Student: What is the target?

Tutor: It is a dienelactone hydrolase domain-containing protein from Gammaproteobacteria, possibly just one domain of it. The binder is a nanobody.

Student: These are the starting sequences.

Target: MHYLLVADIFGRTKALENIAAELTTITTTSVTTVDIIDPYQAQMLDFNNEADAYAYFTTEVGLAAYTEQLLQRLLMQTTPVTLIGFSVGAAAVWQLSSHKQLTKVVAATCFYGSQIRYHLDIQPAFPLQLIFPAQEPHFSVSELIRQLAGRANVSIQQVKYLHGFMNRHSDNYDAASCRSFIKELSNE

Nanobody: QVQLVESGGGLVQAGDSLTLSCAASGRIFSGFDMGWFRQHPGKEREFVASIDMIGGSTYYADSVKGRFTISRDDVKNMVYLQMNSLKPEDTAVYYCAAIIPFGPRTSVSSVGYWGQGTQVTVSS

Here is the predicted structure of the unmutated complex.
């Protein structure tokens, strides 16, 4: 099993590396390896808060460029891979999910990809789970779910947690839910 | 460089109108909700108004509702605050703000970029 974690606006952090380590398994019967892609060329920028991280991401990278970085990485993939995206990383995964030439991507999980609301014309070519928070301050999550429902390959789960609950650097971090989802993802 | 540049501040009399302008670089303008905060002497910055990046929905603090109007010009990358029926209580430094589109819009913690501020003084 091979996972590619697609970082949120905080980029590569010790928190994300810890998630990758918890998903990594090497046994006599099972091998799970985990890589990370982030928008900042693996530089740890140590943002103090989400507003600073988003401002930097938006002005220095942007979702279109990040999505292109992910595309180039996936076109070089030679073995089956499962994608796990967070926030803008989830939106990048979503946008690429209709790309027919990404034959090595076998499944994806997308956590709180708020910018998915701008790309409602996507039909995923592989199984993809969308995990949305209880609410978002700027748009109706329930309405977004309604617009995404019924699509082939798409499953949707709304949780009681808030945007960023999987990231220790987020104000909305929830340690118990993060641990629970890591356990669910690693049960293969 | 990423910048928000305010203009239009000044000294006016109570009851007058004033228009504040904010010029934003294109990446700021297309990636953020835009808004105005103000800071009274000795106080923290408080929310005044915002306008959403998508859909153009507007939001106002109760103290300015009905008197102030926020608008945006996506061609010129400009945000405007039309301030009517000004009161001495409106005296403050007004800051243009780039607000992240997934945080609480009235919180300073949701602001990714601030302008330098422009003084508005309303004399009685």
């Amino acid at each position: 099993m091979h996972y590619l974690l697609v970082a949120d606006i905080f980029g590569r952090t010790k928190a994300l590396e810890n998630i990758a380590a918890e998903l990594t398994t090497i046994t006599t019967t099972s091998v799970t390896t985990v890589d990370i892609i982030d928008p900042y060329q693996a530089q740890m920028l140590d943002f103090n808060n989400e507003a600073d991280a988003y401002a930097y991401f938006t002005t220095e990278v942007g979702l279109a460029a990040y999505t292109e970085q992910l595309l180039q990485r996936l076109l070089m993939q030679t073995t089956p891979v499962t994608l796990i995206g967070f926030s803008v990383g989830a939106a990048a995964v979503w946008q690429l999910s209709s790309h027919k030439q990404l034959t090595k991507v076998v499944a994806a999980t997308c956590f709180y990809g708020s910018q998915i609301r701008y790309h409602l014309d996507i039909q995923p070519a592989f199984p993809l789970q969308l995990i949305f928070p209880a609410q978002e301050p700027h748009f109706s999550v329930s309405e977004l779910i309604r617009q995404l429902a019924g699509r082939a390959n798409v499953s949707i789960q709304q949780v009681k947690y808030l945007h960023g609950f999987m990231n220790r650097h987020s104000d909305n971090y929830d340690a118990a839910s993060c641990r629970s989802f890591i356990k669910e993802l690693s049960n293969e | 460089q990423v910048q928000l540049v305010e203009s239009g501040g000044g000294l006016v009399q109570a009851g007058d109108s004033l228009t504040l302008s904010c010029a934003a670089s294109g990446r700021i303008f297309s990636g953020f909700d835009m808004g105005w905060f103000r800071q009274h002497p000795g106080k923290e910055r408080e929310f005044v108004a915002s306008i959403d990046m998508i859909g153009g929905s507007t939001y106002y603090a109760d103290s300015v509702k009905g008197r102030f109007t926020i608008s945006r010009d996506d061609v010129k990358n400009m945000v405007y605050l039309q301030m009517n029926s000004l009161k001495p209580e409106d005296t403050a430094v007004y800051y243009c703000a780039a607000i992240i589109p997934f945080g609480p819009r009235t919180s300073v913690s949701s602001v990714g970029y601030w302008g330098q501020g422009t003084q508005v003084t309303v004399s009685s």

Which site are we considering?

Tutor: It combines a helical stretch of the target, from Glu50 to Thr59, with loop residues including Gln135 to His138, Leu162, His163, Asp171 and Asn172. Numbering runs sequentially along each chain, without an antibody scheme. Every verdict on binding is computed from the interface of a predicted structure, so neither structures nor outcomes are measured.

Student: Each mutant is compared with the parent sequence, the best design so far. What does Ser109Leu in the nanobody's CDR3 do?

Tutor: It is predicted to be tolerated, changing little. The starting nanobody has no reliable placement on the target, and the greasier side chain doesn't supply one. The parent sequence stays.

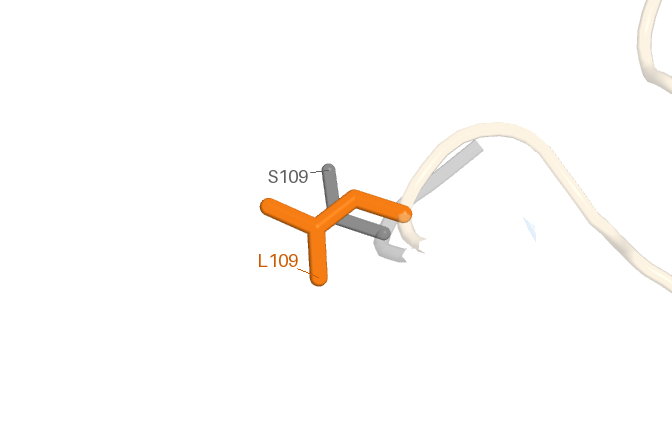
Ser109Leu has no target residue near enough to draw; close-ups show old side chains in gray, new ones in orange and target residues in blue. These views use one predicted model apiece and draw its polar contacts as dashes; the discussion ignores those that don't recur across predictions.

Student: How about Arg27Leu/Phe102Tyr, in CDR1 and CDR3?

Tutor: The pair is predicted to be damaging and is dropped. Neither parent nor mutant docks convincingly, so contacts can't explain the difference.

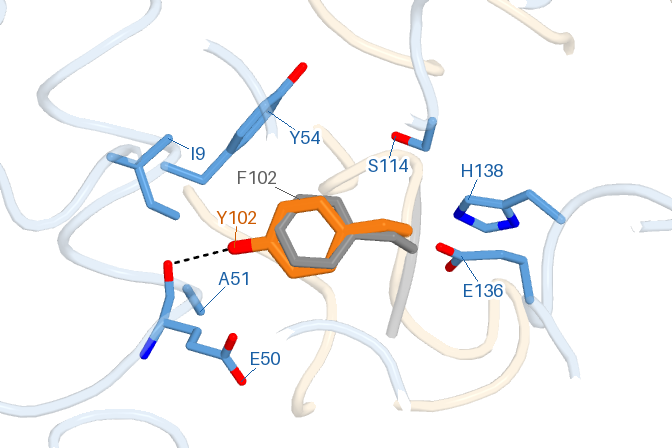
Phe102Tyr is shown with target residues including Glu50, Tyr54 and His138.

Student: And Phe32Leu in CDR1?

Tutor: This too is predicted to be damaging, so Phe32 stays. An aromatic ring gives way to a smaller side chain, but with both poses uncertain, the cause is unclear.

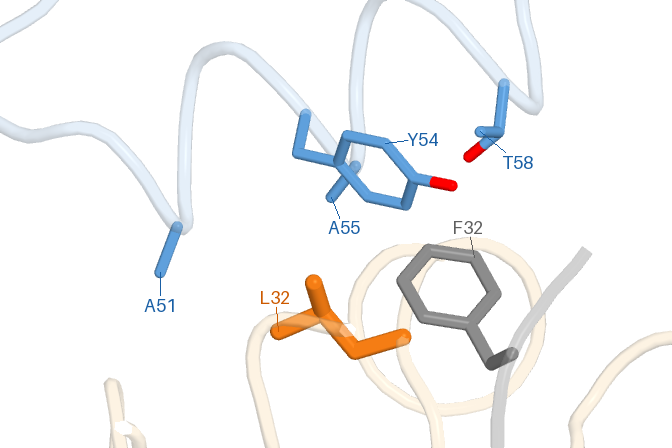
Phe32Leu is shown with the target's Ala51, Tyr54, Ala55 and Thr58.

Student: What comes of Gly31Met/Ile54Ser, in CDR1 and CDR2?

Tutor: Together they are predicted to be highly advantageous, and this mutant becomes the parent sequence. A credible pose now appears. Met31 lies against the target's Tyr54, Ala55, Thr58 and Thr59, and its backbone hydrogen-bonds to Tyr54. The nanobody's Ser54 makes no consistent contact. Methionine's flexible, nonpolar chain plausibly anchors the loop on the helix where glycine offers no side chain, though removing the isoleucine may also help.

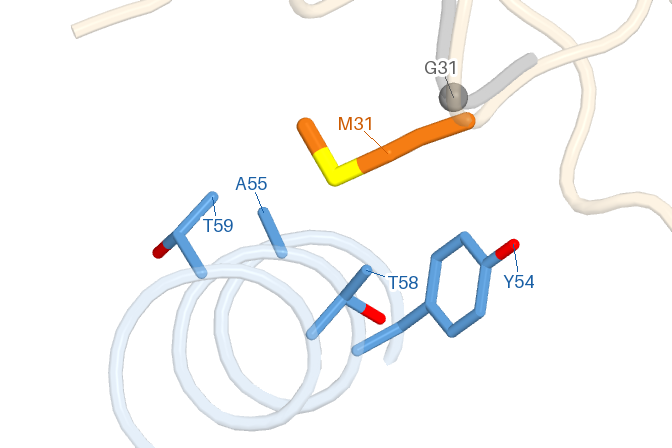
Gly31Met is shown with the target's Tyr54, Ala55, Thr58 and Thr59, the old binder overlaid on the new pose.

Student: What about Asp52Ser in the nanobody's CDR2?

Tutor: It is predicted to be severely damaging. The nanobody's Asp52 rests against the target's His138, and with serine the complex has no dependable pose. Serine may be too short, or the histidine may favor a neighboring negative charge. Aspartate stays.

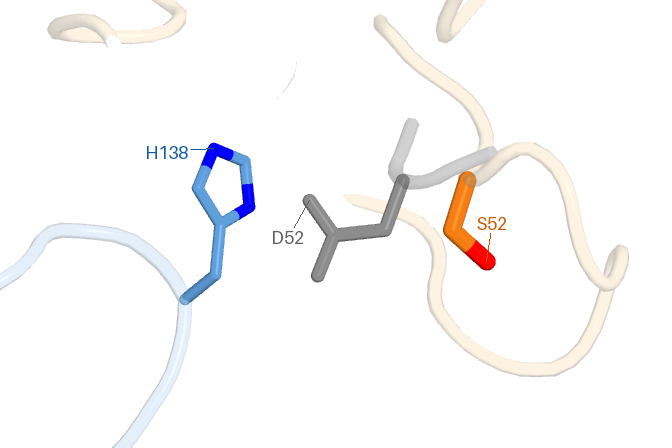
The nanobody's Asp52Ser is shown beside the target's His138.

Student: How does Gly103Asp in CDR3 fare?

Tutor: The prediction is that it is very damaging, so it is discarded. Gly103 only grazes the target's Pro137, yet the mutant no longer docks reliably. The loop may need glycine's small size or its unusual backbone freedom.

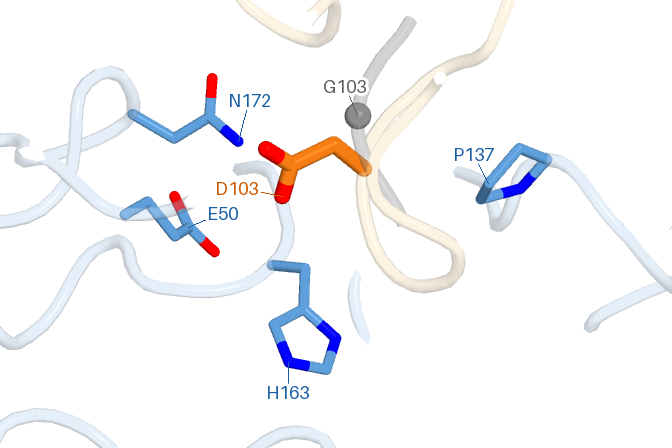
Gly103Asp is shown with the target's Glu50, Pro137, His163 and Asn172.

Student: And reversing the charge with the nanobody's Asp52Lys?

Tutor: That is predicted to be severely damaging and isn't kept. The pose that holds aspartate against the target's His138 becomes uncertain. Since both a short neutral residue and a long positive one fare badly, the position may need aspartate's particular shape and charge.

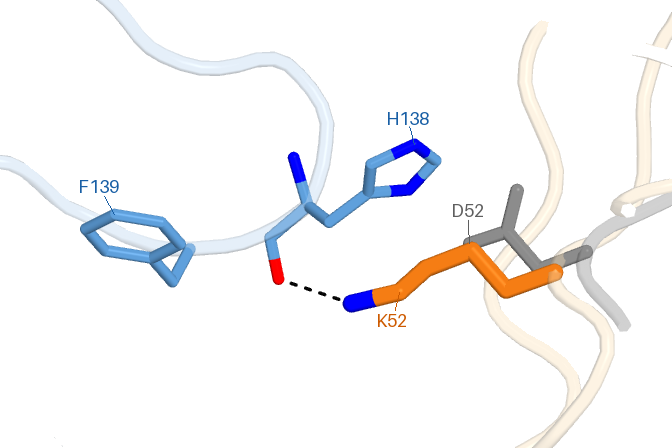
The nanobody's Asp52Lys is shown with the target's His138 and Phe139.

Student: What does Tyr113Lys do in CDR3?

Tutor: It is predicted to be strongly damaging, and tyrosine remains. Tyr113 covers the target's Ala51 and hydrogen-bonds to the target's Asp52, whereas the mutant has no trustworthy pose. Lysine could in principle pair with that aspartate, but probably can't replace the ring's flat packing surface.

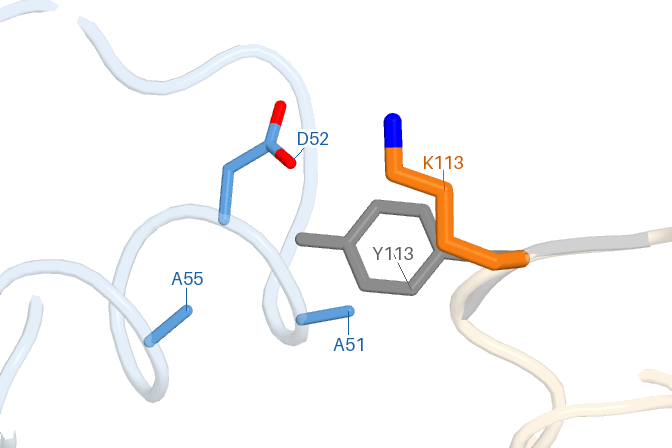
Tyr113Lys is overlaid on the earlier design's pose, with the target's Ala51, Asp52 and Ala55.

Student: What happens with Met31Ser?

Tutor: Serine here is predicted to be very damaging, so Met31 stays. The pose that sets methionine against the target's Tyr54, Ala55, Thr58 and Thr59 is no longer reliable. Serine still has a backbone available for hydrogen bonding, so the long side chain seems to be what matters. The nanobody's Ser54 is still present and can't sustain the pose without it.

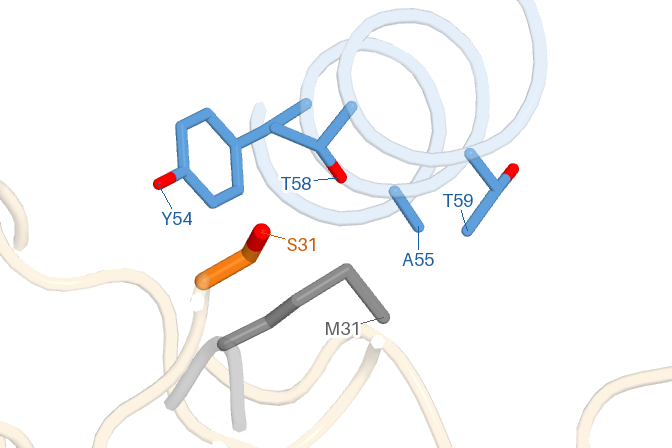
Met31Ser is shown with the target's Tyr54, Ala55, Thr58 and Thr59.

Student: How about Arg27Leu/Pro101Ile?

Tutor: This combination is predicted to be highly damaging and is set aside. In the parent sequence, Arg27 brushes the target's Ala55 and Thr59, while Pro101 in CDR3 leans on its Tyr54. The mutant has no clear placement. Losing proline might loosen the loop, but the two effects can't be separated.

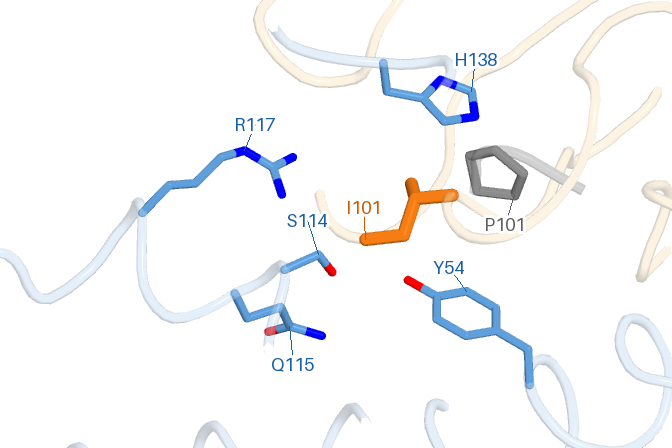
Pro101Ile is shown with target residues including Tyr54, Arg117 and His138.

Student: And the nanobody's Asp52Asn/Phe102Tyr?

Tutor: The pair is predicted to be severely damaging, so neither is kept. Before, Asp52 meets the target's His138 and Phe102 nestles among its Glu50, Tyr54 and His163; afterward, docking is uncertain. One mutation removes a charge and the other adds a hydroxyl to a packed ring. Either could be responsible.

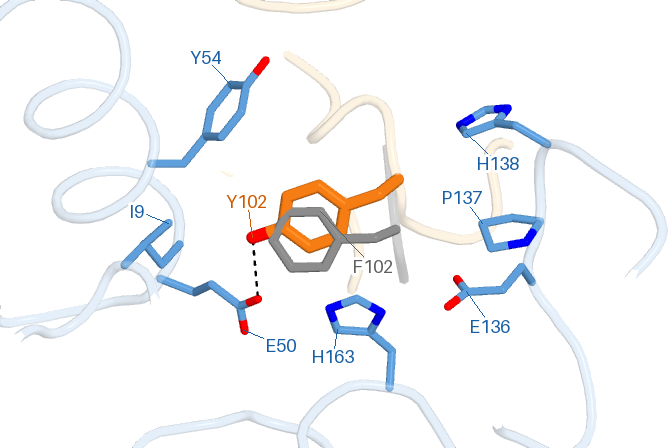
Phe102Tyr is shown with target residues including Glu50, Tyr54 and His163.

Student: What does Ile100Leu in CDR3 change?

Tutor: It is predicted to be advantageous and enters the parent sequence. Isoleucine touches the target's Glu50 and Ala51, and leucine keeps both while also reaching Tyr54. Branching farther from the backbone probably fits this surface better. Elsewhere, Tyr113 gains a hydrogen bond to the backbone of the target's Asp52, although Ser109 loses contact with the target's Asp171.

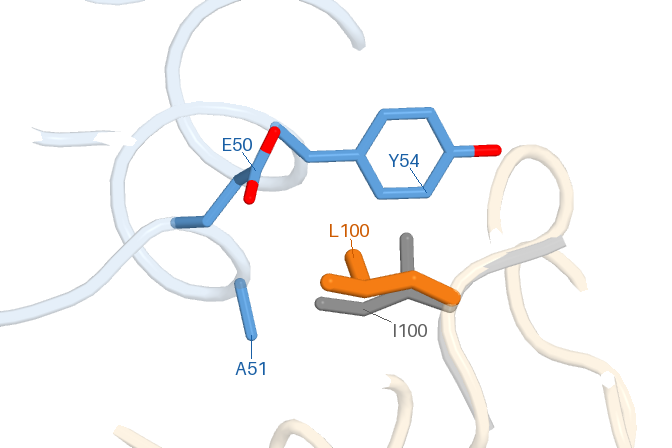
Ile100Leu is shown with the target's Glu50, Ala51 and Tyr54.

Student: How does Tyr113Ile compare?

Tutor: It is predicted to be strongly damaging and is rejected. Tyrosine packs against the target's Ala51 and now bonds to both the backbone and side chain of its Asp52. Isoleucine can't offer that polar group, and no convincing pose remains. Taken with the lysine result, this suggests that neither charge nor nonpolar bulk replaces a ring bearing a hydroxyl.

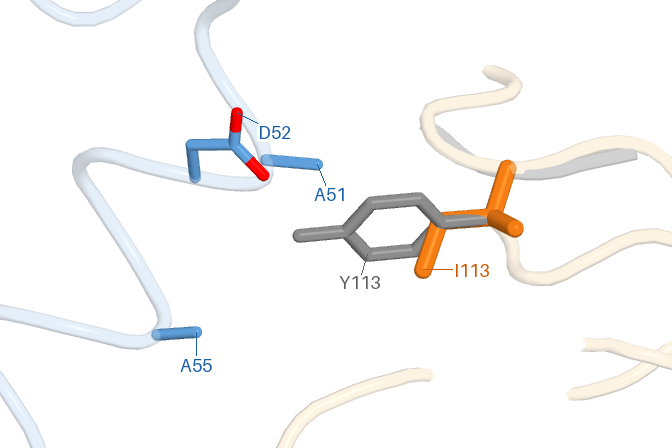
Tyr113Ile is overlaid on the earlier design's pose, with the target's Ala51, Asp52 and Ala55.

Student: What about the neighboring Gly112Ser?

Tutor: Even this small addition is predicted to be very damaging, so glycine stays. Gly112 just skims the target's Ala51, yet with serine the placement becomes unreliable. So light a contact explains little; serine may crowd the helix or alter the backbone that positions Tyr113.

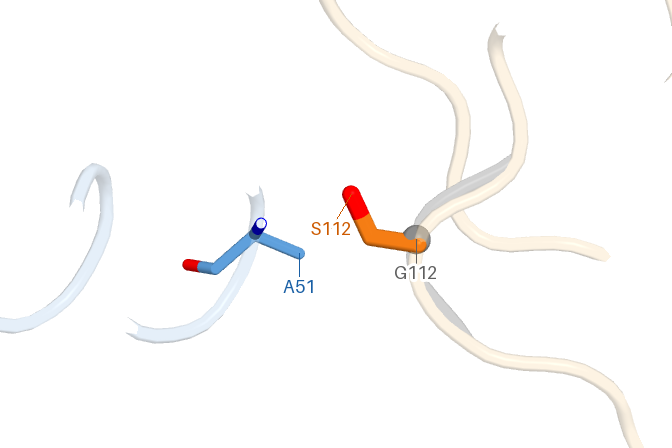
Gly112Ser is overlaid on the earlier design's pose, beside the target's Ala51.

Student: And Pro104Asp, also in CDR3?

Tutor: This one is predicted to be advantageous and is carried forward. Proline touches the target's Leu162, while aspartate contacts both Leu162 and Gln135. The Gly103 backbone gains a hydrogen bond to the target's Glu136, and Ser109 regains the target's Asp171 and hydrogen-bonds to its Asn172. Releasing proline's constraint may let CDR3 settle against these loops, so the benefit needn't come from charge.

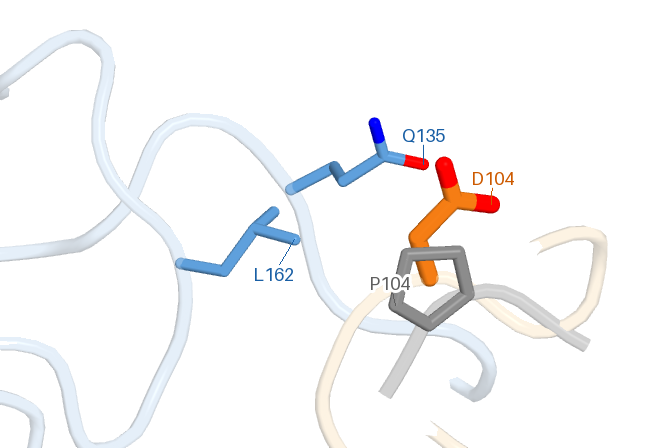
Pro104Asp is shown with the target's Gln135 and Leu162.

Student: What follows from Arg105Val?

Tutor: It is predicted to be damaging, and arginine is retained. Both residues pack against the target's Pro137, but only arginine hydrogen-bonds to its backbone. Ser109 also slips off the target's Asp171. The nanobody's Asp52 picks up a contact with the target's His138, and Asp104 a hydrogen bond to its Gln135, but these apparently don't compensate.

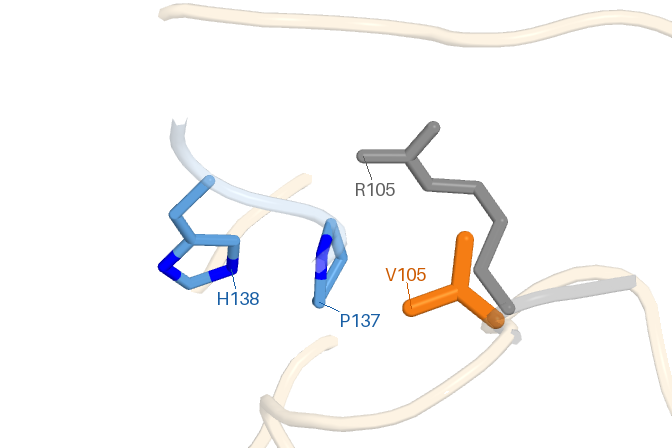
Arg105Val is shown with the target's Pro137 and His138.

Student: How does Arg27Tyr in CDR1 fare?

Tutor: It is predicted to be tolerated, with essentially no change, so the parent sequence stands. Arg27 hydrogen-bonds to the target's Thr59 at this stage, while tyrosine finds no lasting contact. That bond therefore seems to contribute little.

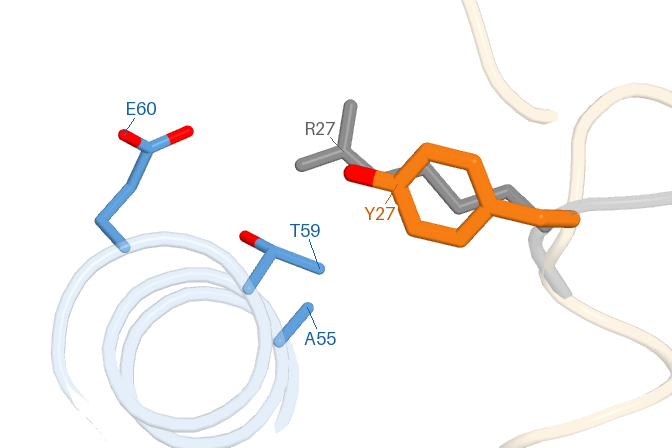
Arg27Tyr is shown with the target's Ala55, Thr59 and Glu60.

Student: And Phe32Tyr/Phe102Tyr?

Tutor: The two hydroxyls together are predicted to be highly damaging and aren't adopted. Tyr32 keeps phenylalanine's contact with the target's Tyr54 but trades packing on Ala51 for a hydrogen bond to its backbone. Tyr102 touches the target's Glu50, Tyr54 and His163, just as Phe102 does. These similar contacts don't explain so large a drop. Burying polar groups may be costly, but neither mutation is tested alone.

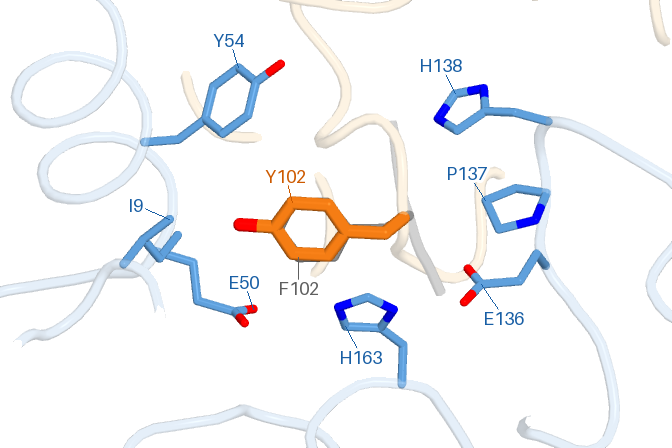
Phe102Tyr is shown with target residues including Glu50, Tyr54 and His163.

Student: Which design comes out best overall?

Tutor: The one carrying Gly31Met/Ile54Ser/Ile100Leu/Pro104Asp. It is predicted to bind far better than the starting nanobody, and its interface is modelled with confidence.

Its sequence is: QVQLVESGGGLVQAGDSLTLSCAASGRIFSMFDMGWFRQHPGKEREFVASIDMSGGSTYYADSVKGRFTISRDDVKNMVYLQMNSLKPEDTAVYYCAAILPFGDRTSVSSVGYWGQGTQVTVSS

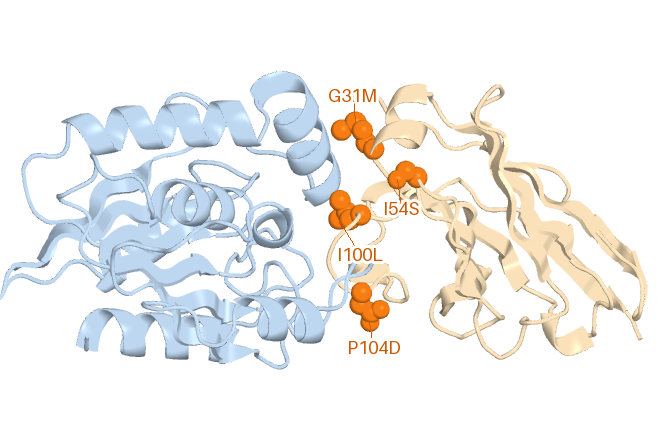
The final complex shows the target in pale blue and the nanobody in pale orange, with side chains that differ from the start as orange spheres.

Student: So what does this target want from a binder?

Tutor: The predictions favor nonpolar coverage of the target's helix around Ala51 and Tyr54. On the nanobody, that means a long side chain at Met31, leucine over isoleucine at 100, and Phe32, Pro101 and Phe102 gathered against the target's Tyr54. Tyr113 supplies both a ring for the target's Ala51 and hydrogen bonding to its Asp52.

Against the target's loops, they favor polar partners: Asp33 bonding to His138, the Gly103 backbone to Glu136, Arg105 to the Pro137 backbone and Ser109 to Asn172. Aspartate is preferred to proline at 104. The nanobody's Asp52 is also worth keeping, although its contact with the target's His138 comes and goes.

Position 27 looks more permissive, accepting tyrosine. The predictions argue against shortening Met31, replacing Tyr113, giving up Arg105's hydrogen bond, or adding side chains at Gly103 and Gly112. Tyrosine at 102 also deserves caution: every mutant containing it is predicted to be damaging, though each carries a second mutation.